The target is the bacterial SsrA-binding protein.

Target sequence: MKVLNKNVRREFEILDTYEAGITLTGPEVKAIRTRGIKLDGSFVKIVGNEIHLINANIPIYEYADLENYDSKRTRKLLLHKKEILKLQSKLSQKPNLTIVPVSCYNKGSLIKLGIALGRGKKLWERKKVEKDTSEKRRMQKEVKEYLKK

Starting binder sequence: SDLAERLLALVRALPSGQPSTSALNELAESFPDREEMRRVVAEVRRRVGDNEDYRVGLGEIAWWLERWFDEQ

All structures and effects of sequence changes described here are computed predictions, not measurements.

## Step 1: L14S

What does L14S do in the binder's first helix?

Result: The design is predicted to bind more tightly. L14 rests against target T23, while serine only grazes it. A small polar residue may suit this spot better than a bulky hydrophobic one, though no new contact explains the gain. L14S enters the baseline.

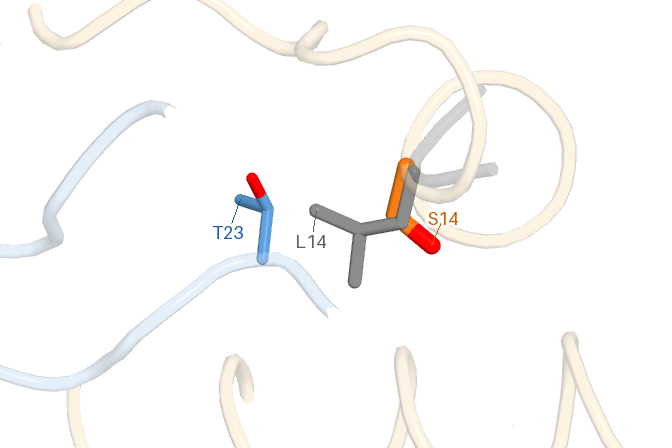
L14S beside target T23, with the old side chain gray, the new one orange and target residues blue. Throughout, dashed lines are the polar contacts of just the one model drawn; a bond that most other predictions lack is treated as absent in the text.

## Step 2: P19V

How does P19V, in the loop after that helix, compare with the baseline?

Result: Predicted binding is essentially unchanged. Both residues hydrogen-bond to target K76 through their backbone, which presumably makes the side chain less important. Binder E60 and W64 pick up contacts without clear benefit, and the edit is not kept.

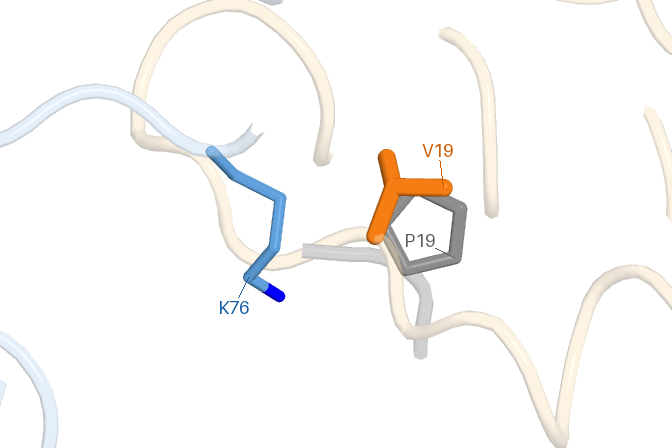
P19V with target K76.

## Step 3: E60T

What follows from E60T in the binder's fourth helix?

Result: The variant is predicted to bind far more weakly. Binder E60 forms a salt bridge with target K112, whereas the short, neutral threonine lies against target L78. Binder E52 also loses its salt bridge to target K30. The lost charge pairing probably outweighs the new packing, and E60 stays.

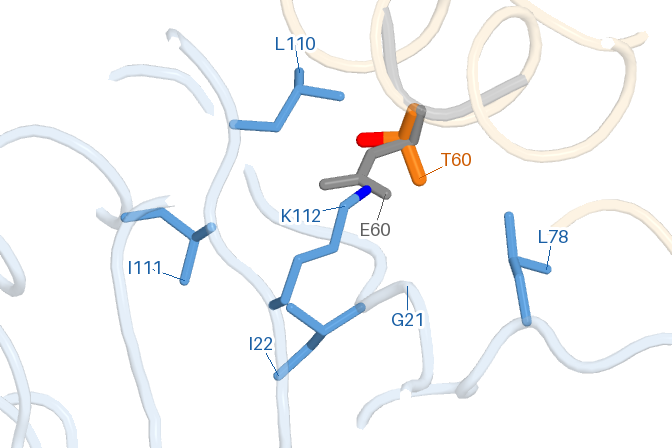
E60T among target residues including L78 and K112.

## Step 4: G17Q

Does G17Q, in the binder's first loop, change anything?

Result: Yes, the binder is predicted to bind more weakly. The backbone of G17 hydrogen-bonds to target K76, but glutamine makes no lasting contact with the target. Glycine may allow a loop shape that glutamine disfavors, and it is retained.

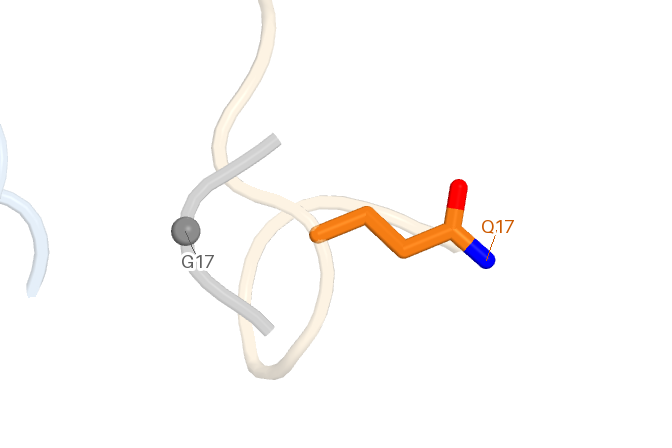
G17Q, with the old binder laid onto the new pose and no target residue close enough to draw.

## Step 5: E60P

How does the fourth helix respond to E60P?

Result: Much weaker binding is predicted. Proline gives up the salt bridge to target K112 and only brushes target I22, L78 and L110. It also lacks the backbone NH that helps hold a helix together. A new hydrogen bond from binder E71 to target H80 does not compensate, and the baseline stands.

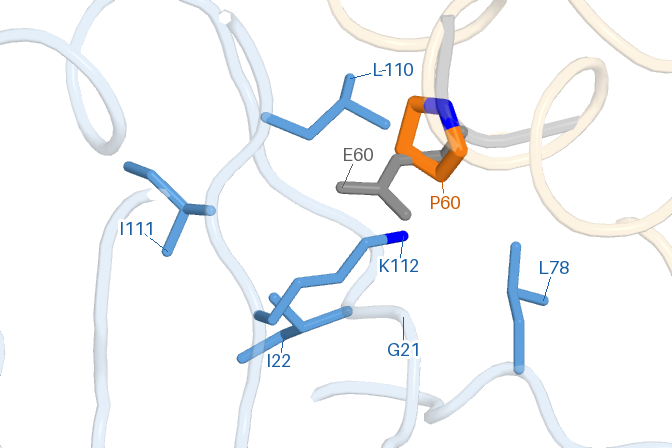
E60P near target I22, L78, L110 and K112.

## Step 6: N25Q

What is the effect of N25Q in the binder's second helix?

Result: This version is predicted to bind more tightly. Asparagine hardly reaches target K81, while glutamine, one methylene longer, settles against it. Binder W64 also gains packing with target L79, and binder E71 a hydrogen bond to target H80. The added reach plausibly improves the fit, and the baseline becomes L14S/N25Q.

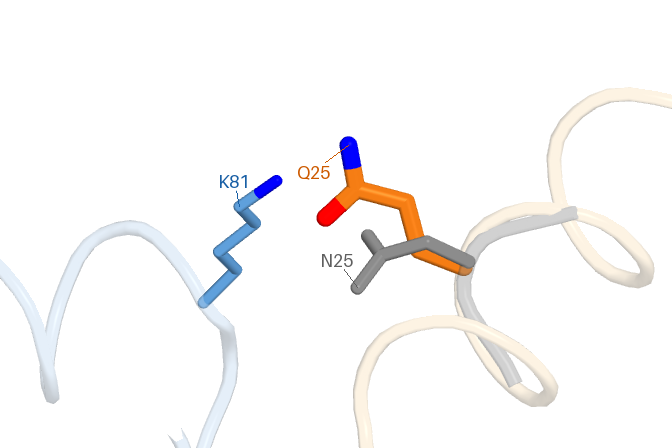
N25Q beside target K81.

## Step 7: E60T

How does E60T fare on this baseline?

Result: It is predicted to bind more weakly. The salt bridge to target K112 gives way to glancing contacts with target G21, I22, L78, L110 and K112. Binder L24 now meets target L78, apparently too little to replace the charge pair. The edit is dropped.

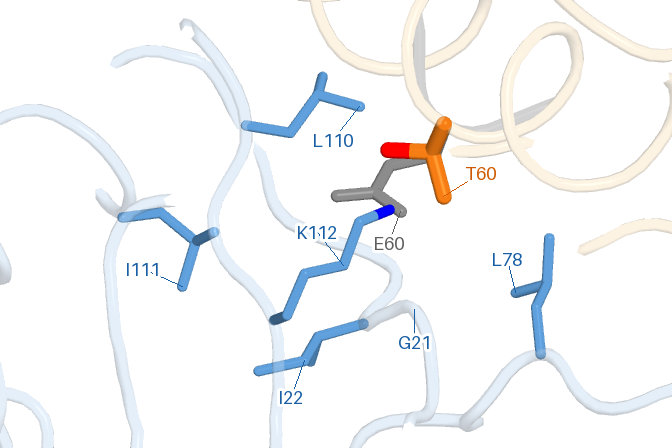
E60T with target G21, I22, L78, L110 and K112.

## Step 8: S14A

Does S14A, in the first helix, make a difference?

Result: Predicted binding stays about the same. Alanine, like serine, only skims target T23. This suggests that the gain in step 1 came from removing leucine's bulk rather than adding a hydroxyl. S14 remains.

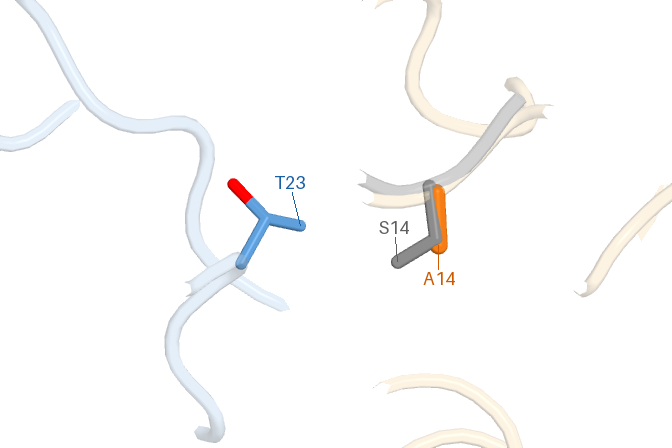
S14A beside target T23.

## Step 9: Q25E/E60S

What happens when Q25E/E60S alters the second and fourth helices together?

Result: The pair is predicted to bind more weakly. Binder E25 still lies against target K81 and adds a hydrogen bond to its backbone, but S60 loses the salt bridge to target K112. Binder W64 also loses its packing with target L79, and binder W68 its backbone hydrogen bond to target H80. Earlier steps make E60S the likelier cause, though neither edit is isolated. Neither is kept.

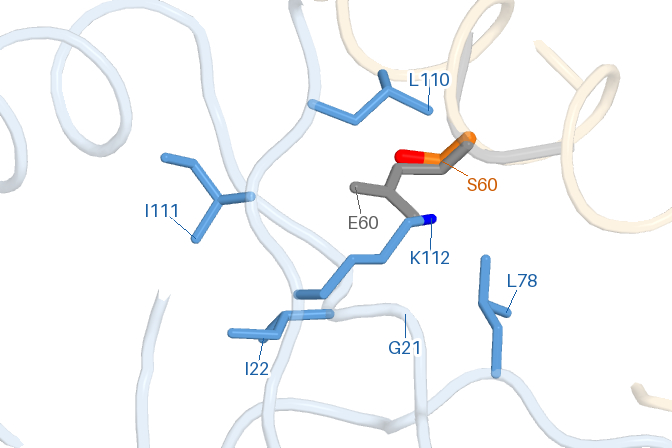
E60S near target I22, L78, L110 and K112.

## Step 10: E60I/R67Q

What comes of E60I/R67Q, both in the fourth helix?

Result: The variant is predicted to bind far more weakly, and it has no reliable placement on the target. In the baseline, binder E60 pairs with target K112, while binder R67 leans on target H80 and pairs with target E83. Neutral replacements cannot form these salt bridges, but each edit's share of the loss is unknown. Both are discarded.

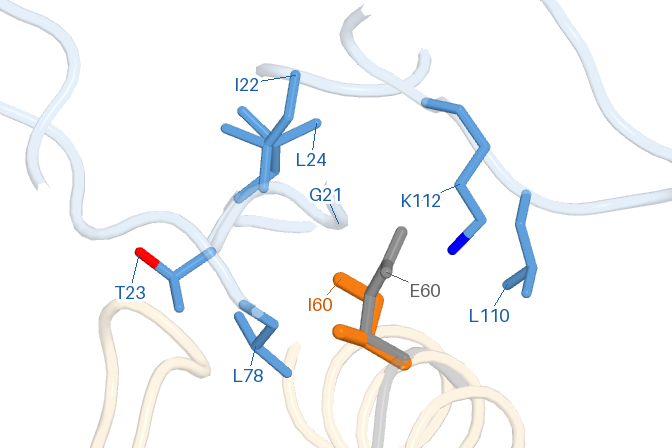
E60I, with the variant laid onto the earlier design's pose, near target L78, L110 and K112.

## Step 11: T21V

How does T21V in the second helix affect the design?

Result: Weaker binding is predicted. Valine is similar in shape to threonine, and it keeps both the backbone hydrogen bond to target E50 and the packing against target K81 and I84. The side-chain hydrogen bond to E50 is lost, however, leaving a nonpolar group against a carboxylate. The hydroxyl appears to matter, and T21 stays.

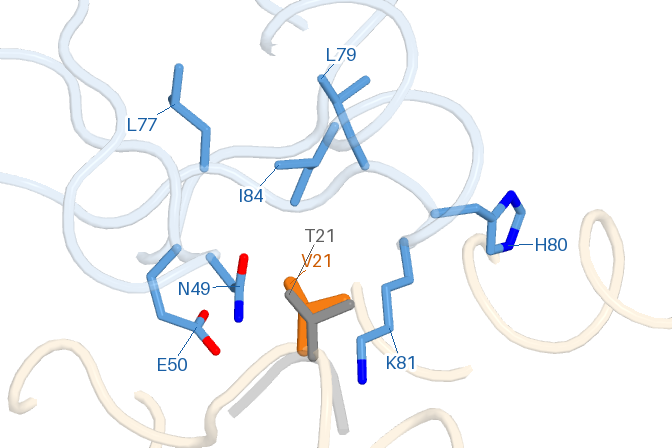
T21V among target residues including E50, K81 and I84.

## Step 12: G59M/E60D

What do the neighboring edits G59M/E60D do in the fourth helix?

Result: The design is predicted to bind more weakly. Binder M59, like the glycine it replaces, makes only faint contact with target L110. Binder D60 keeps the salt bridge to target K112 and rests on target L78. The contacts do not explain the loss, which could reflect aspartate's shorter reach or methionine's bulk. The baseline is unchanged.

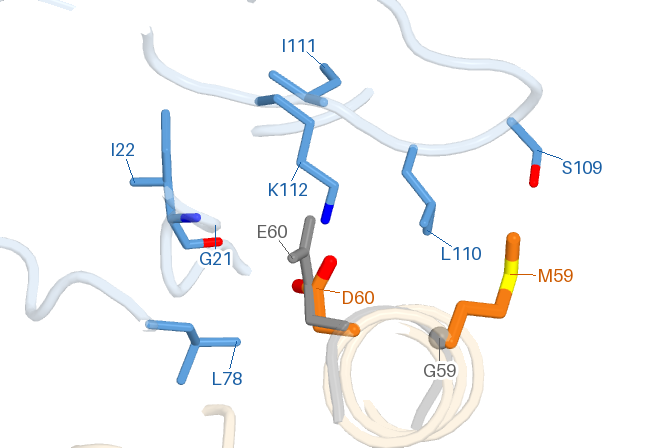
G59M/E60D near target L78, L110 and K112.

## Step 13: D53E

What is the outcome of D53E, early in the fourth helix?

Result: This binder is predicted to bind more weakly. Glutamate preserves aspartate's packing with target T25 and its hydrogen bond to the backbone of target G26, and now also presses against G26. Binder E52 and E60 gain contacts, while binder W63 loses its packing with target G21. The longer side chain may shift the helix, but the contacts give no clear cause. D53 is retained.

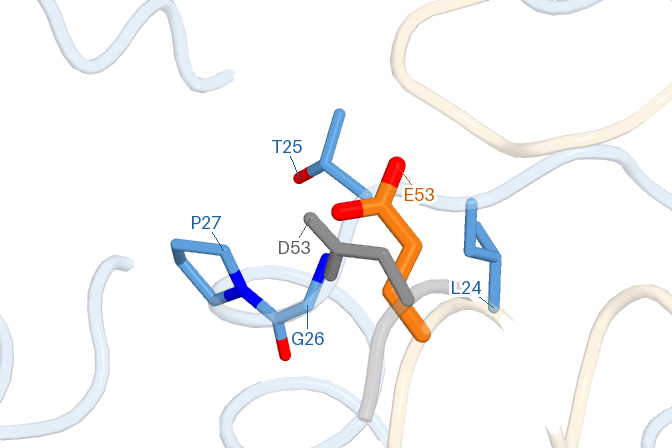
D53E beside target L24, T25, G26 and P27.

## Step 14: D53E/W68I

How does D53E/W68I, near opposite ends of that helix, compare with the baseline?

Result: It is predicted to bind far more weakly. Binder E53 lies against target T25 and G26 without the hydrogen bond, and binder I68 touches target H80 but loses the backbone hydrogen bond that W68 makes. Binder Q25 and W63 also lose packing with target K81 and G21, respectively. The drop exceeds that for D53E alone, so W68I appears to add a cost in this combination. Neither edit is kept.

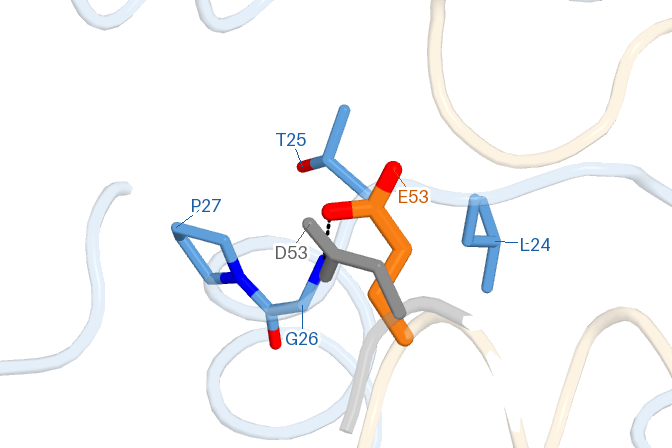
D53E near target T25 and G26.

## Step 15: P19V/S22D

What does P19V/S22D do in the first loop and second helix?

Result: Together they are predicted to make the design bind more tightly. Binder V19 keeps the backbone hydrogen bond to target K76. Where binder S22 only grazes target E50, D22 forms a salt bridge with target K81. That charge pair is a plausible explanation, since P19V made little difference on an earlier baseline, but S22D is never tested alone. Both edits join the baseline.

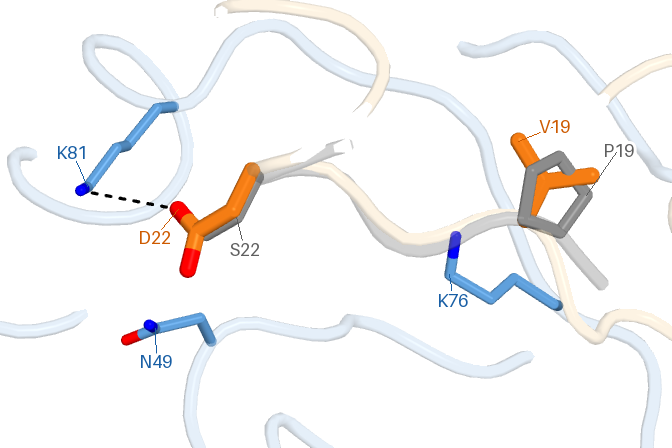
P19V/S22D with target N49, K76 and K81.

## Step 16: E60P

How does E60P fare with those edits in place?

Result: The prediction is for weaker binding. Proline again trades the salt bridge to target K112 for light contact with target I22, L78 and L110. Binder V56 shifts from target L24 toward T25 and G26, and binder W63 loses its packing with target G21, consistent with a disturbed helix. E60 stays.

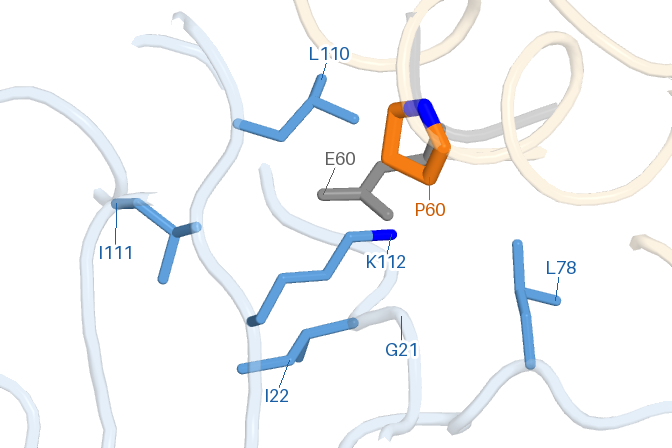
E60P with target I22, L78, L110 and K112.

## Step 17: W64L

What does W64L do in the fourth helix?

Result: The variant is predicted to bind much more weakly, with no dependable position on the target. Binder W64 covers target L78, L79 and H80, hydrogen-bonds to the backbone of L79, and bonds through its own backbone to H80. Leucine has neither the broad ring nor its NH donor, so it probably cannot anchor this patch. W64 is retained.

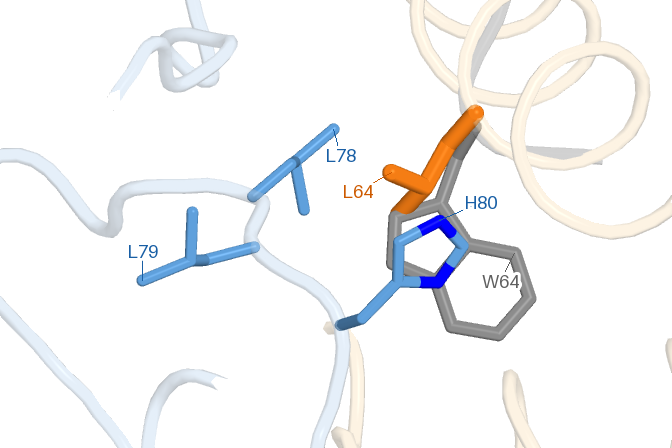
W64L beside target L78, L79 and H80.

## What this target wants

The best design carries L14S/P19V/S22D/N25Q. It has a confidently modelled interface and is predicted to bind far more tightly than the starting binder.

Final sequence: SDLAERLLALVRASPSGQVSTDALQELAESFPDREEMRRVVAEVRRRVGDNEDYRVGLGEIAWWLERWFDEQ

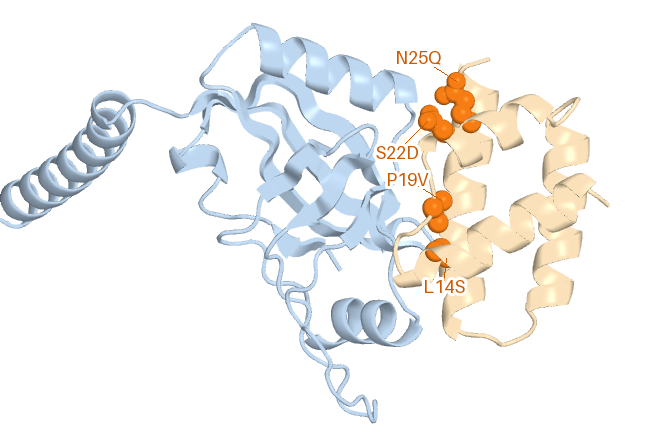
The final complex, with the target pale blue, the binder pale orange and side chains that differ from the start as orange spheres.

The predictions favor an interface carried mainly by the binder's fourth helix, with tryptophan at 64 against target L78, L79 and H80, and glutamate at 60 paired with target K112. Every variant that replaces E60 fares worse. The short aspartate at 53 suits the backbone of target G26, and tryptophan seems preferable to isoleucine at 68. Binder E52 and R67 pair with target K30 and E83, while binder V56 and W63 supply packing, though none of these is tested alone.

Elsewhere on the binder, the predictions favor a small residue at 14, glycine at 17 and threonine's hydroxyl at 21 for target E50. Near target K81, they favor glutamine at 25 and probably aspartate at 22. Position 19 bonds through its backbone and accepts proline or valine.

The changes they disfavor are removing the charge at 60 or placing proline there, shrinking W64, lengthening D53, making 21 nonpolar and putting glutamine in place of G17.